Our target was a bacterial protein containing a co-chaperone DjlA N-terminal domain: MANIFRAARESLAEKLERHRNKPFLEAMMAATALLAHADEEIGLSERLALDFILENVNELKLFDVHQAVNLFRDWGNAIKKDFGTAKKQVLKAVAKFSGDEEKASLLVRASILIAKADGDFNEPEQKVIDELCQVLCLESSAVCHFEPEEEGGA

Our starting design was a 78-residue minibinder: NRMIDRMFDVIEELKKMSDSPVVQFLLEEAEQIVRIAREMAKDKNYDEDYVVRLLLQALELIIEAEPIIEKERKERNQ

Predicted complex (target, then binder):
């Protein structure tokens, strides 16, 4: 009962912020799916890593976890069907954040976490990470530190 | 905390999938770290960044366990 009333109180500002951050959600799910070797099902560790990302990245906290998982699964299916085409689309979605060092760094670090959660972090995955860094205009050494950006709670 | 509860749930599910001492050790260590994070999060003035780092450490142990479980499943099915 009380949860229904709280859900009805979502403000217009929260709805607008969710809309503004939807491209970042899409880029995050696309990049992580590219690194995950999306087998038929999302593994427990991959799902936990996705949940961790969604709960600890401020711009993503407003999104429903099922929406994000569905996006991840949809990207995984596209990658399985046609890797070359899907990879180009992933890089296009990620490229929107070139020049935004903080968000670009989060995209790469989340992708590394998911690649490790899949259990196969090797030379092919490293090449994909290098391509993400290149599209995002990042130096790979600058992204080795994962720090949630959280002092900005003005 | 929902992430903490989710981590306990995943740890319990993975423990059911393997009797391997290595897997059980990794998952018990992850569980202990999550318990520490839970106790710290009870303090209203807790250090959010430190709790997040603890949960990341626990997550990495869970991630290490899953490939071992999957390899065991493939060997059992052959």
């Amino acid at each position: 009962m009380a949860n229904i009333f709280r859900a009805a109180r979502e403000s217009l500002a929260e709805k607008l912020e969710r809309h503004r951050n939807k491209p970042f959600l899409e880029a995050m799910m696309a990049a992580t799916a590219l690194l995950a070797h999306a087998d038929e099902e999302i593994g427990l560790s991959e799902r936990l890593a996705l949940d961790f990302i969604l709960e600890n990245v401020n711009e993503l906290k407003l999104f429903d976890v099922h929406q994000a998982v569905n996006l991840f699964r949809d990207w995984g299916n596209a990658i399985k069907k046609d890797f070359g085409t899907a990879k180009k689309q992933v890089l296009k979605a990620v490229a929107k954040f070139s020049g935004d060092e903080e968000k670009a760094s989060l995209l790469v670090r989340a992708s590394i976490l998911i690649a490790k959660a899949d259990g196969d972090f090797n030379e092919p995955e490293q090449k994909v990470i290098d391509e993400l860094c290149q599209v995002l205009c990042l130096e790979s050494s600058a992204v080795c530190h994962f720090e949630p950006e959280e002092e900005g709670g003005a | 905390n929902r992430m903490i509860d989710r981590m306990f749930d995943v740890i319990e599910e993975l423990k059911k999938m393997s009797d391997s001492p290595v897997v059980q050790f990794l998952l018990e260590e992850a569980e202990q770290i999550v318990r520490i994070a839970r106790e710290m999060a009870k303090d209203k003035n807790y250090d959010e960044d430190y709790v997040v780092r603890l949960l990341l450490q626990a997550l990495e142990l869970i991630i290490e366990a899953e490939p071992i479980i999957e390899k065991e499943r493939k060997e059992r099915n052959q």

The site centred on a target helix carrying hydrophobic L44, L48 and F52 beside acidic D51 and E55, with L113 and A117 nearby. The binder laid its first and third helices against it, and binder E66 hydrogen-bonded to the backbone of target L44 and S45. Every structure and outcome you will meet was computed, with no experimental confirmation. Each step made substitutions in the best design so far, which I'll call the parent.

## Step 1: R2W

We began in the binder's first helix, where R2 only grazed target E55. Set against the parent, the R2W variant was predicted to bind tighter, and it became the new parent. The tryptophan rested on target D51, and binder E13 met target L44, although binder M3 lost a backbone hydrogen bond to target E55. The broad ring probably offered more packing surface than the flexible arginine.

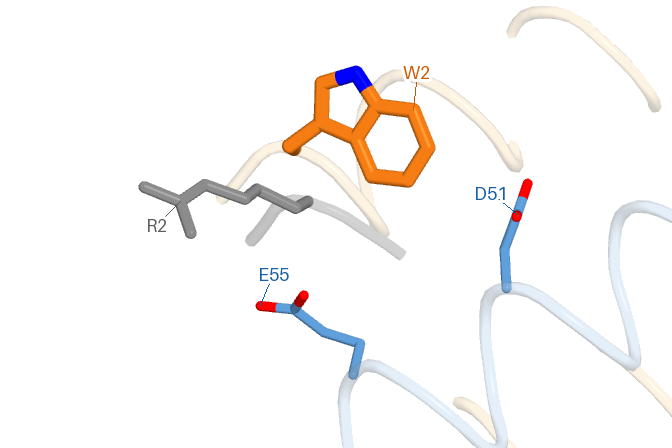
R2W near target D51 and E55, with the old side chain gray, the new one orange and target residues blue. Dashes in these pictures mark polar contacts in a single prediction; a bond that most other predictions lack is treated as absent in the text.

## Step 2: R6Y

One turn along, binder R6 formed a salt bridge with target D51 while sitting near the like charge of target R47. The computed verdict on R6Y was strongly destabilizing for binding. No reliable pose emerged, but a neutral tyrosine cannot keep the salt bridge, which apparently mattered more than any repulsion.

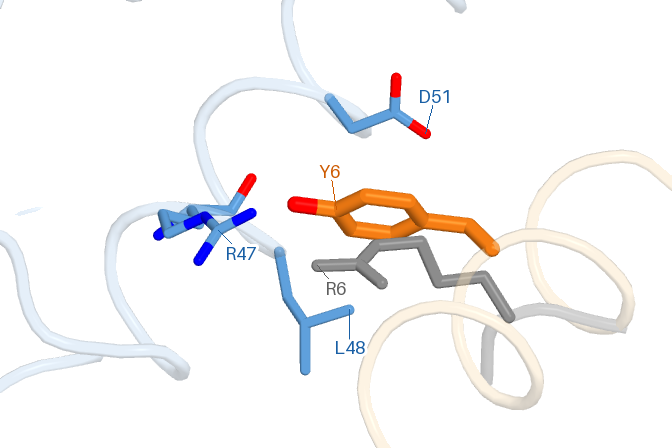
R6Y beside target R47, L48 and D51.

## Step 3: M3K

Binder M3 lay against target L48, D51 and F52. Relative to the parent, M3K made a far poorer predicted binder, whose position on the target was uncertain. Despite the acid nearby, a charged lysine probably suited this partly hydrophobic spot badly.

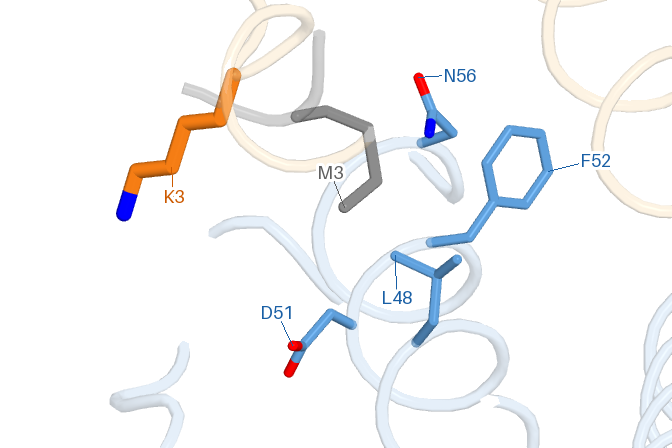
M3K laid onto the parent's pose, with target L48, D51, F52 and N56.

## Step 4: E64L

In the binder's third helix, E64 had no lasting contact with the target. The binder bearing E64L was expected to engage less tightly than the parent. Leucine found no steady partner either, so the contacts did not explain the result.

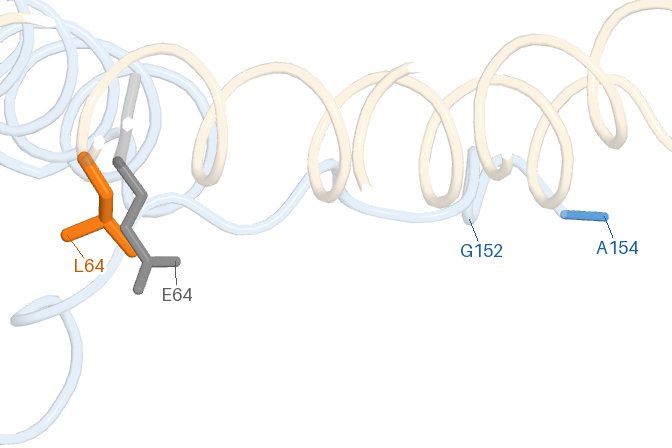
E64L with target G152 and A154.

## Step 5: E13N+L59I

Binder E13 touched target L44, while binder L59 nestled among target L48, A49, F52 and L113. In sum, E13N+L59I was a large predicted setback, with no dependable pose. I suspect that isoleucine, which branches close to the backbone, fitted that central space poorly, but the pair did not separate the two effects.

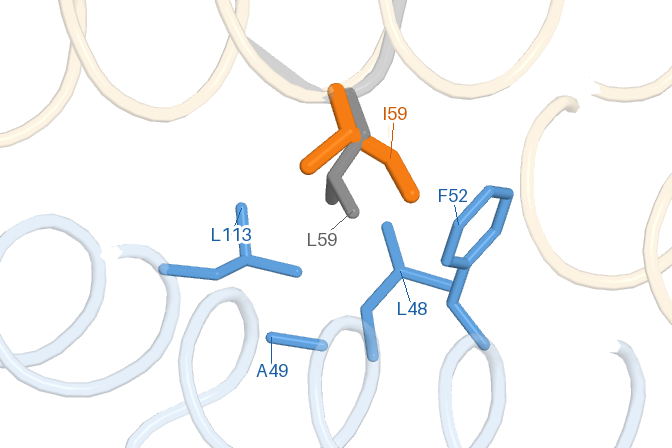
L59I laid onto the parent's pose, with target L48, A49, F52 and L113.

## Step 6: L56E

Binder L56, in the third helix, leaned on target F52. What L56E produced was weaker modelled binding. Glutamate still reached that ring, and binder W2 gained a hydrogen bond to target E55, but a carboxylate was presumably a poorer partner for a nonpolar surface.

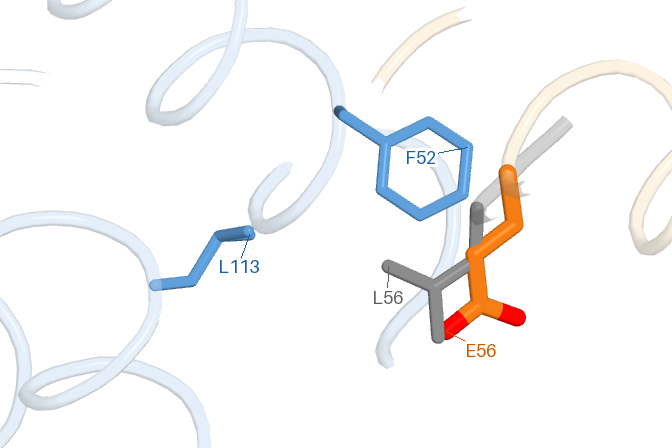
L56E beside target F52 and L113.

## Step 7: I63L

Further along that helix, binder I63 contacted target L113, K116 and A117. Compared with the parent, the I63L variant was predicted to bind much tighter, so the parent now carried R2W+I63L.

Leucine kept target L113 and A117, left K116, and reached S45 and A49. Elsewhere, binder W2 gained a hydrogen bond to target E55, and binder E13 drew back from target L44. Moving the branch one carbon outward seemed to let the side chain bridge both parts of the site.

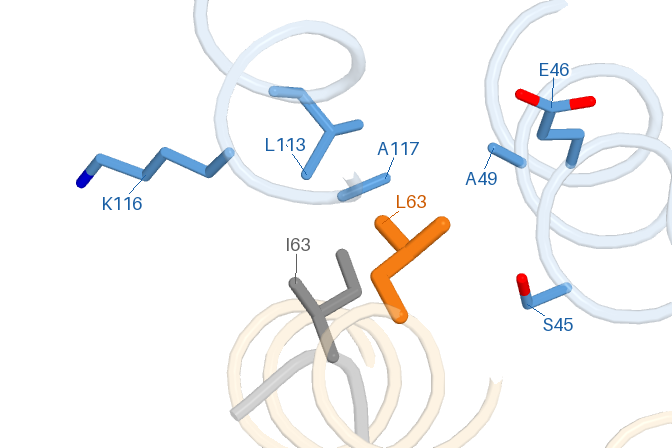
I63L among target S45, E46, A49, L113, K116 and A117.

## Step 8: E60P+P67K

Binder E60 just brushed target L113, and binder P67 sat on target A117. The prediction judged E60P+P67K highly destabilizing for binding.

Yet the new proline packed against target L113, and the lysine made salt bridges with target E40 and E46 and a hydrogen bond to the A115 backbone. Proline may have distorted the binder's helix; binder E66 also came near the like-charged target E46, and binder W2 lost its hydrogen bond. Neither substitution could be blamed alone.

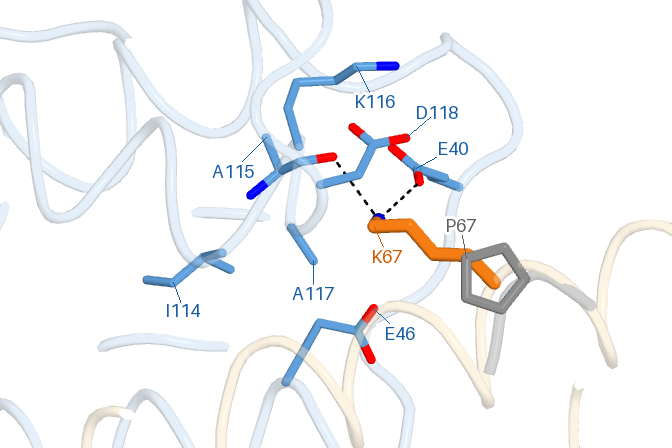
P67K with target E40, E46 and I114 through D118.

## Step 9: V52A

Early in the third helix, binder V52 rested on target N56. V52A made the design a much poorer binder than the parent in the prediction. Alanine scarcely reached target F52 and N56, so it was probably too small. Although binder E60 gained a salt bridge with target K116, binder E66 lost its contact with target G43 and its hydrogen bond to the L44 backbone.

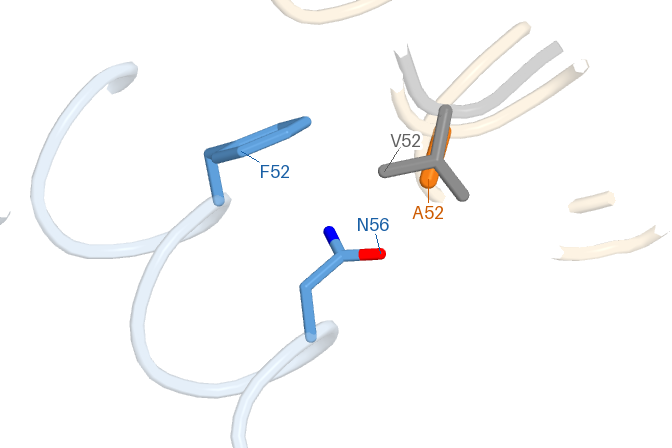
V52A near target F52 and N56.

## Step 10: E13Q

By now, binder E13 only skimmed target L44. With E13Q, the binder was expected to engage about as tightly as the parent, which stayed unchanged. Glutamine did settle against that leucine, but this peripheral contact apparently added little.

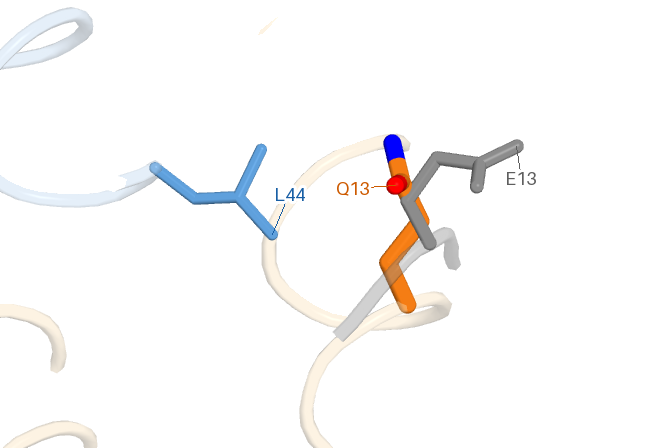
E13Q beside target L44.

## Step 11: L59V

We returned to binder L59, seated against target L48, A49 and F52. On its own, L59V amounted to a major computed setback, and the binder could not be placed with confidence. Valine is shorter than leucine and branches early like isoleucine, which strengthened the suspicion that this position needed leucine's shape.

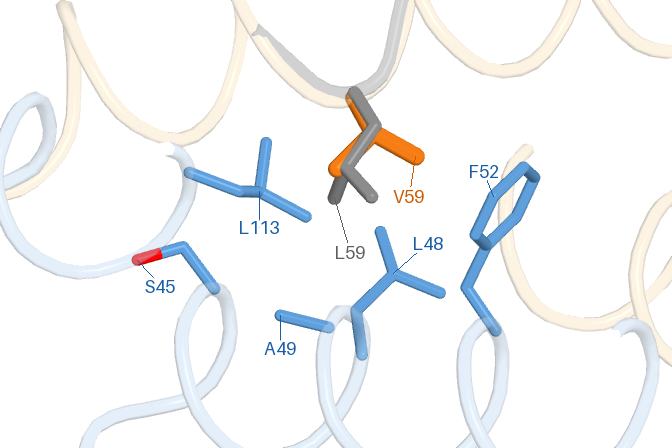
L59V laid onto the parent's pose, with target S45, L48, A49, F52 and L113.

## Step 12: M3W+E70N

Binder M3 touched target D51, F52 and E55, while binder E70 lay near another acid, target E40. M3W+E70N produced far weaker predicted binding and no trustworthy pose. Tryptophan may have been too bulky for the space methionine occupied, outweighing any relief of repulsion, though neither substitution was tested alone.

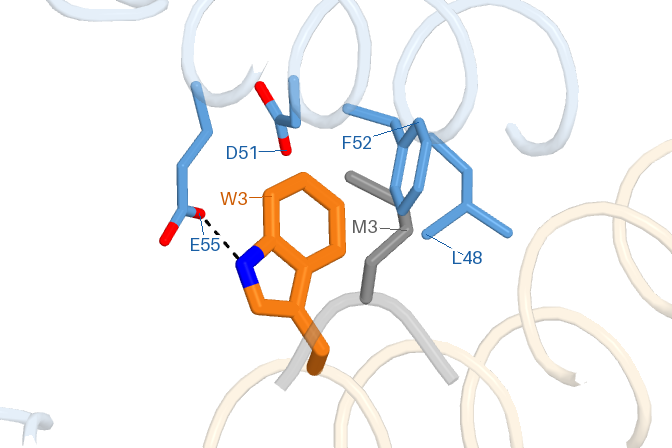
M3W among target L48, D51, F52 and E55.

## Step 13: L56V

In this parent, binder L56 contacted both F52 and L113 of the target. The L56V variant was modelled as binding much more weakly, with its placement unresolved. Since the longer glutamate had cost less in an earlier parent, hydrophobicity alone seemed insufficient; reach and shape probably mattered too.

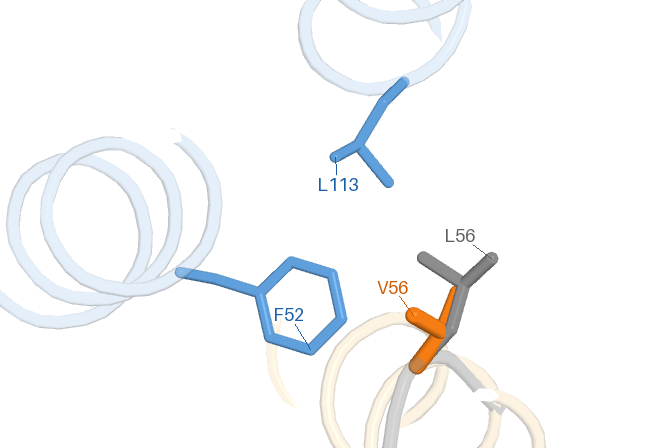
L56V laid onto the parent's pose, with target F52 and L113.

## Step 14: R6L+E60D

Binder R6 paired with target D51, touched L48 and lay near R47, while binder E60 hardly met target L113. The computed verdict on R6L+E60D was severely destabilizing for binding. There was no reliable pose to inspect. Loss of the salt bridge would fit both this result and R6Y, although E60D may have contributed.

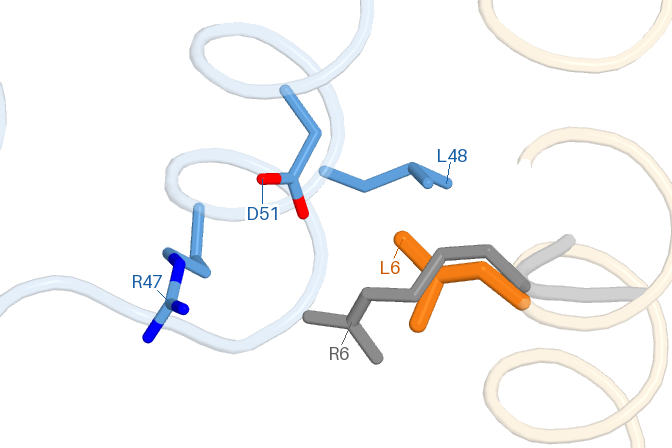
R6L laid onto the parent's pose, with target R47, L48 and D51.

## Step 15: M7H+V52T

Binder M7 lay across target L48 and F52, and binder V52 touched target N56. Relative to the parent, M7H+V52T made a better predicted binder, and both substitutions were carried forward.

Histidine kept only target L48, while threonine traded target N56 for F52 and P148. Unlike alanine, threonine preserves valine's branched shape, which may have suited this edge of the site. Still, the credit belonged to the pair.

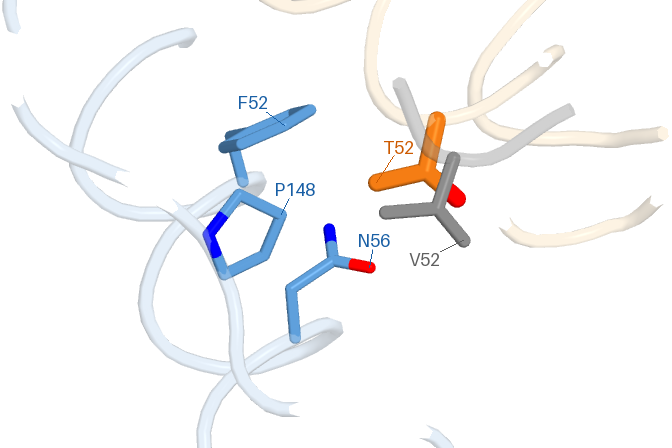
V52T with target F52, N56 and P148.

## Step 16: V10Y

In the first helix, binder V10 was tucked against target L44 and L48. The binder bearing V10Y was predicted to engage far less tightly than the parent. No clear pose was found; the large ring probably lacked room where the helices met.

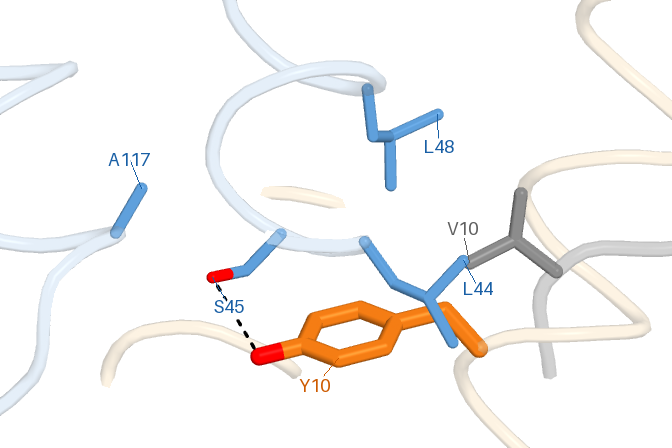
V10Y among target L44, S45, L48 and A117.

## What the target wanted

The best design carried R2W+M7H+V52T+I63L and was predicted to bind far better than the start, with a confidently modelled interface: NWMIDRHFDVIEELKKMSDSPVVQFLLEEAEQIVRIAREMAKDKNYDEDYVTRLLLQALELILEAEPIIEKERKERNQ

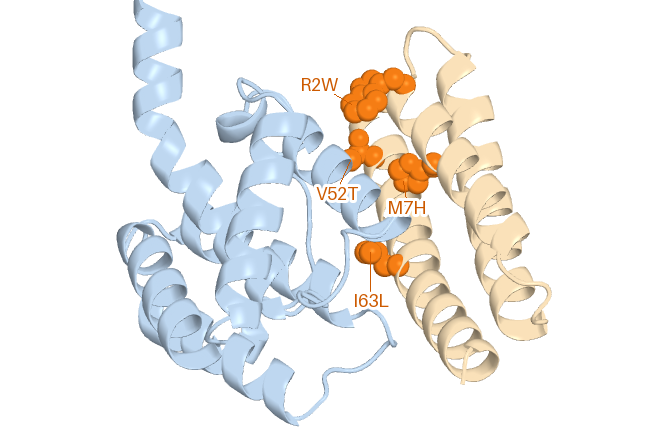
The final complex, with the target pale blue, the binder pale orange and the side chains that differ from the start as orange spheres.

So what should you take away? The predictions favored leucines at binder positions 56, 59 and 63, covering the target surface around L48, A49, F52 and L113. In the binder's first helix, they favored tryptophan at 2, flexible and uncharged methionine at 3, arginine at 6 to pair with target D51, and compact valine at 10. Binder position 52 seemed to need more than alanine, with threonine doing well alongside histidine at 7. Binder E66 retained its hydrogen bonds to target L44 and S45, though no substitution tested it.

The predictions argued against early-branching side chains at the three leucine positions, charges facing target F52, bulky rings at binder position 10 and perhaps 3, loss of the arginine at 6, and possibly proline in the middle of the third helix. Above all, they favored side chains whose shape fitted the hydrophobic centre of the site.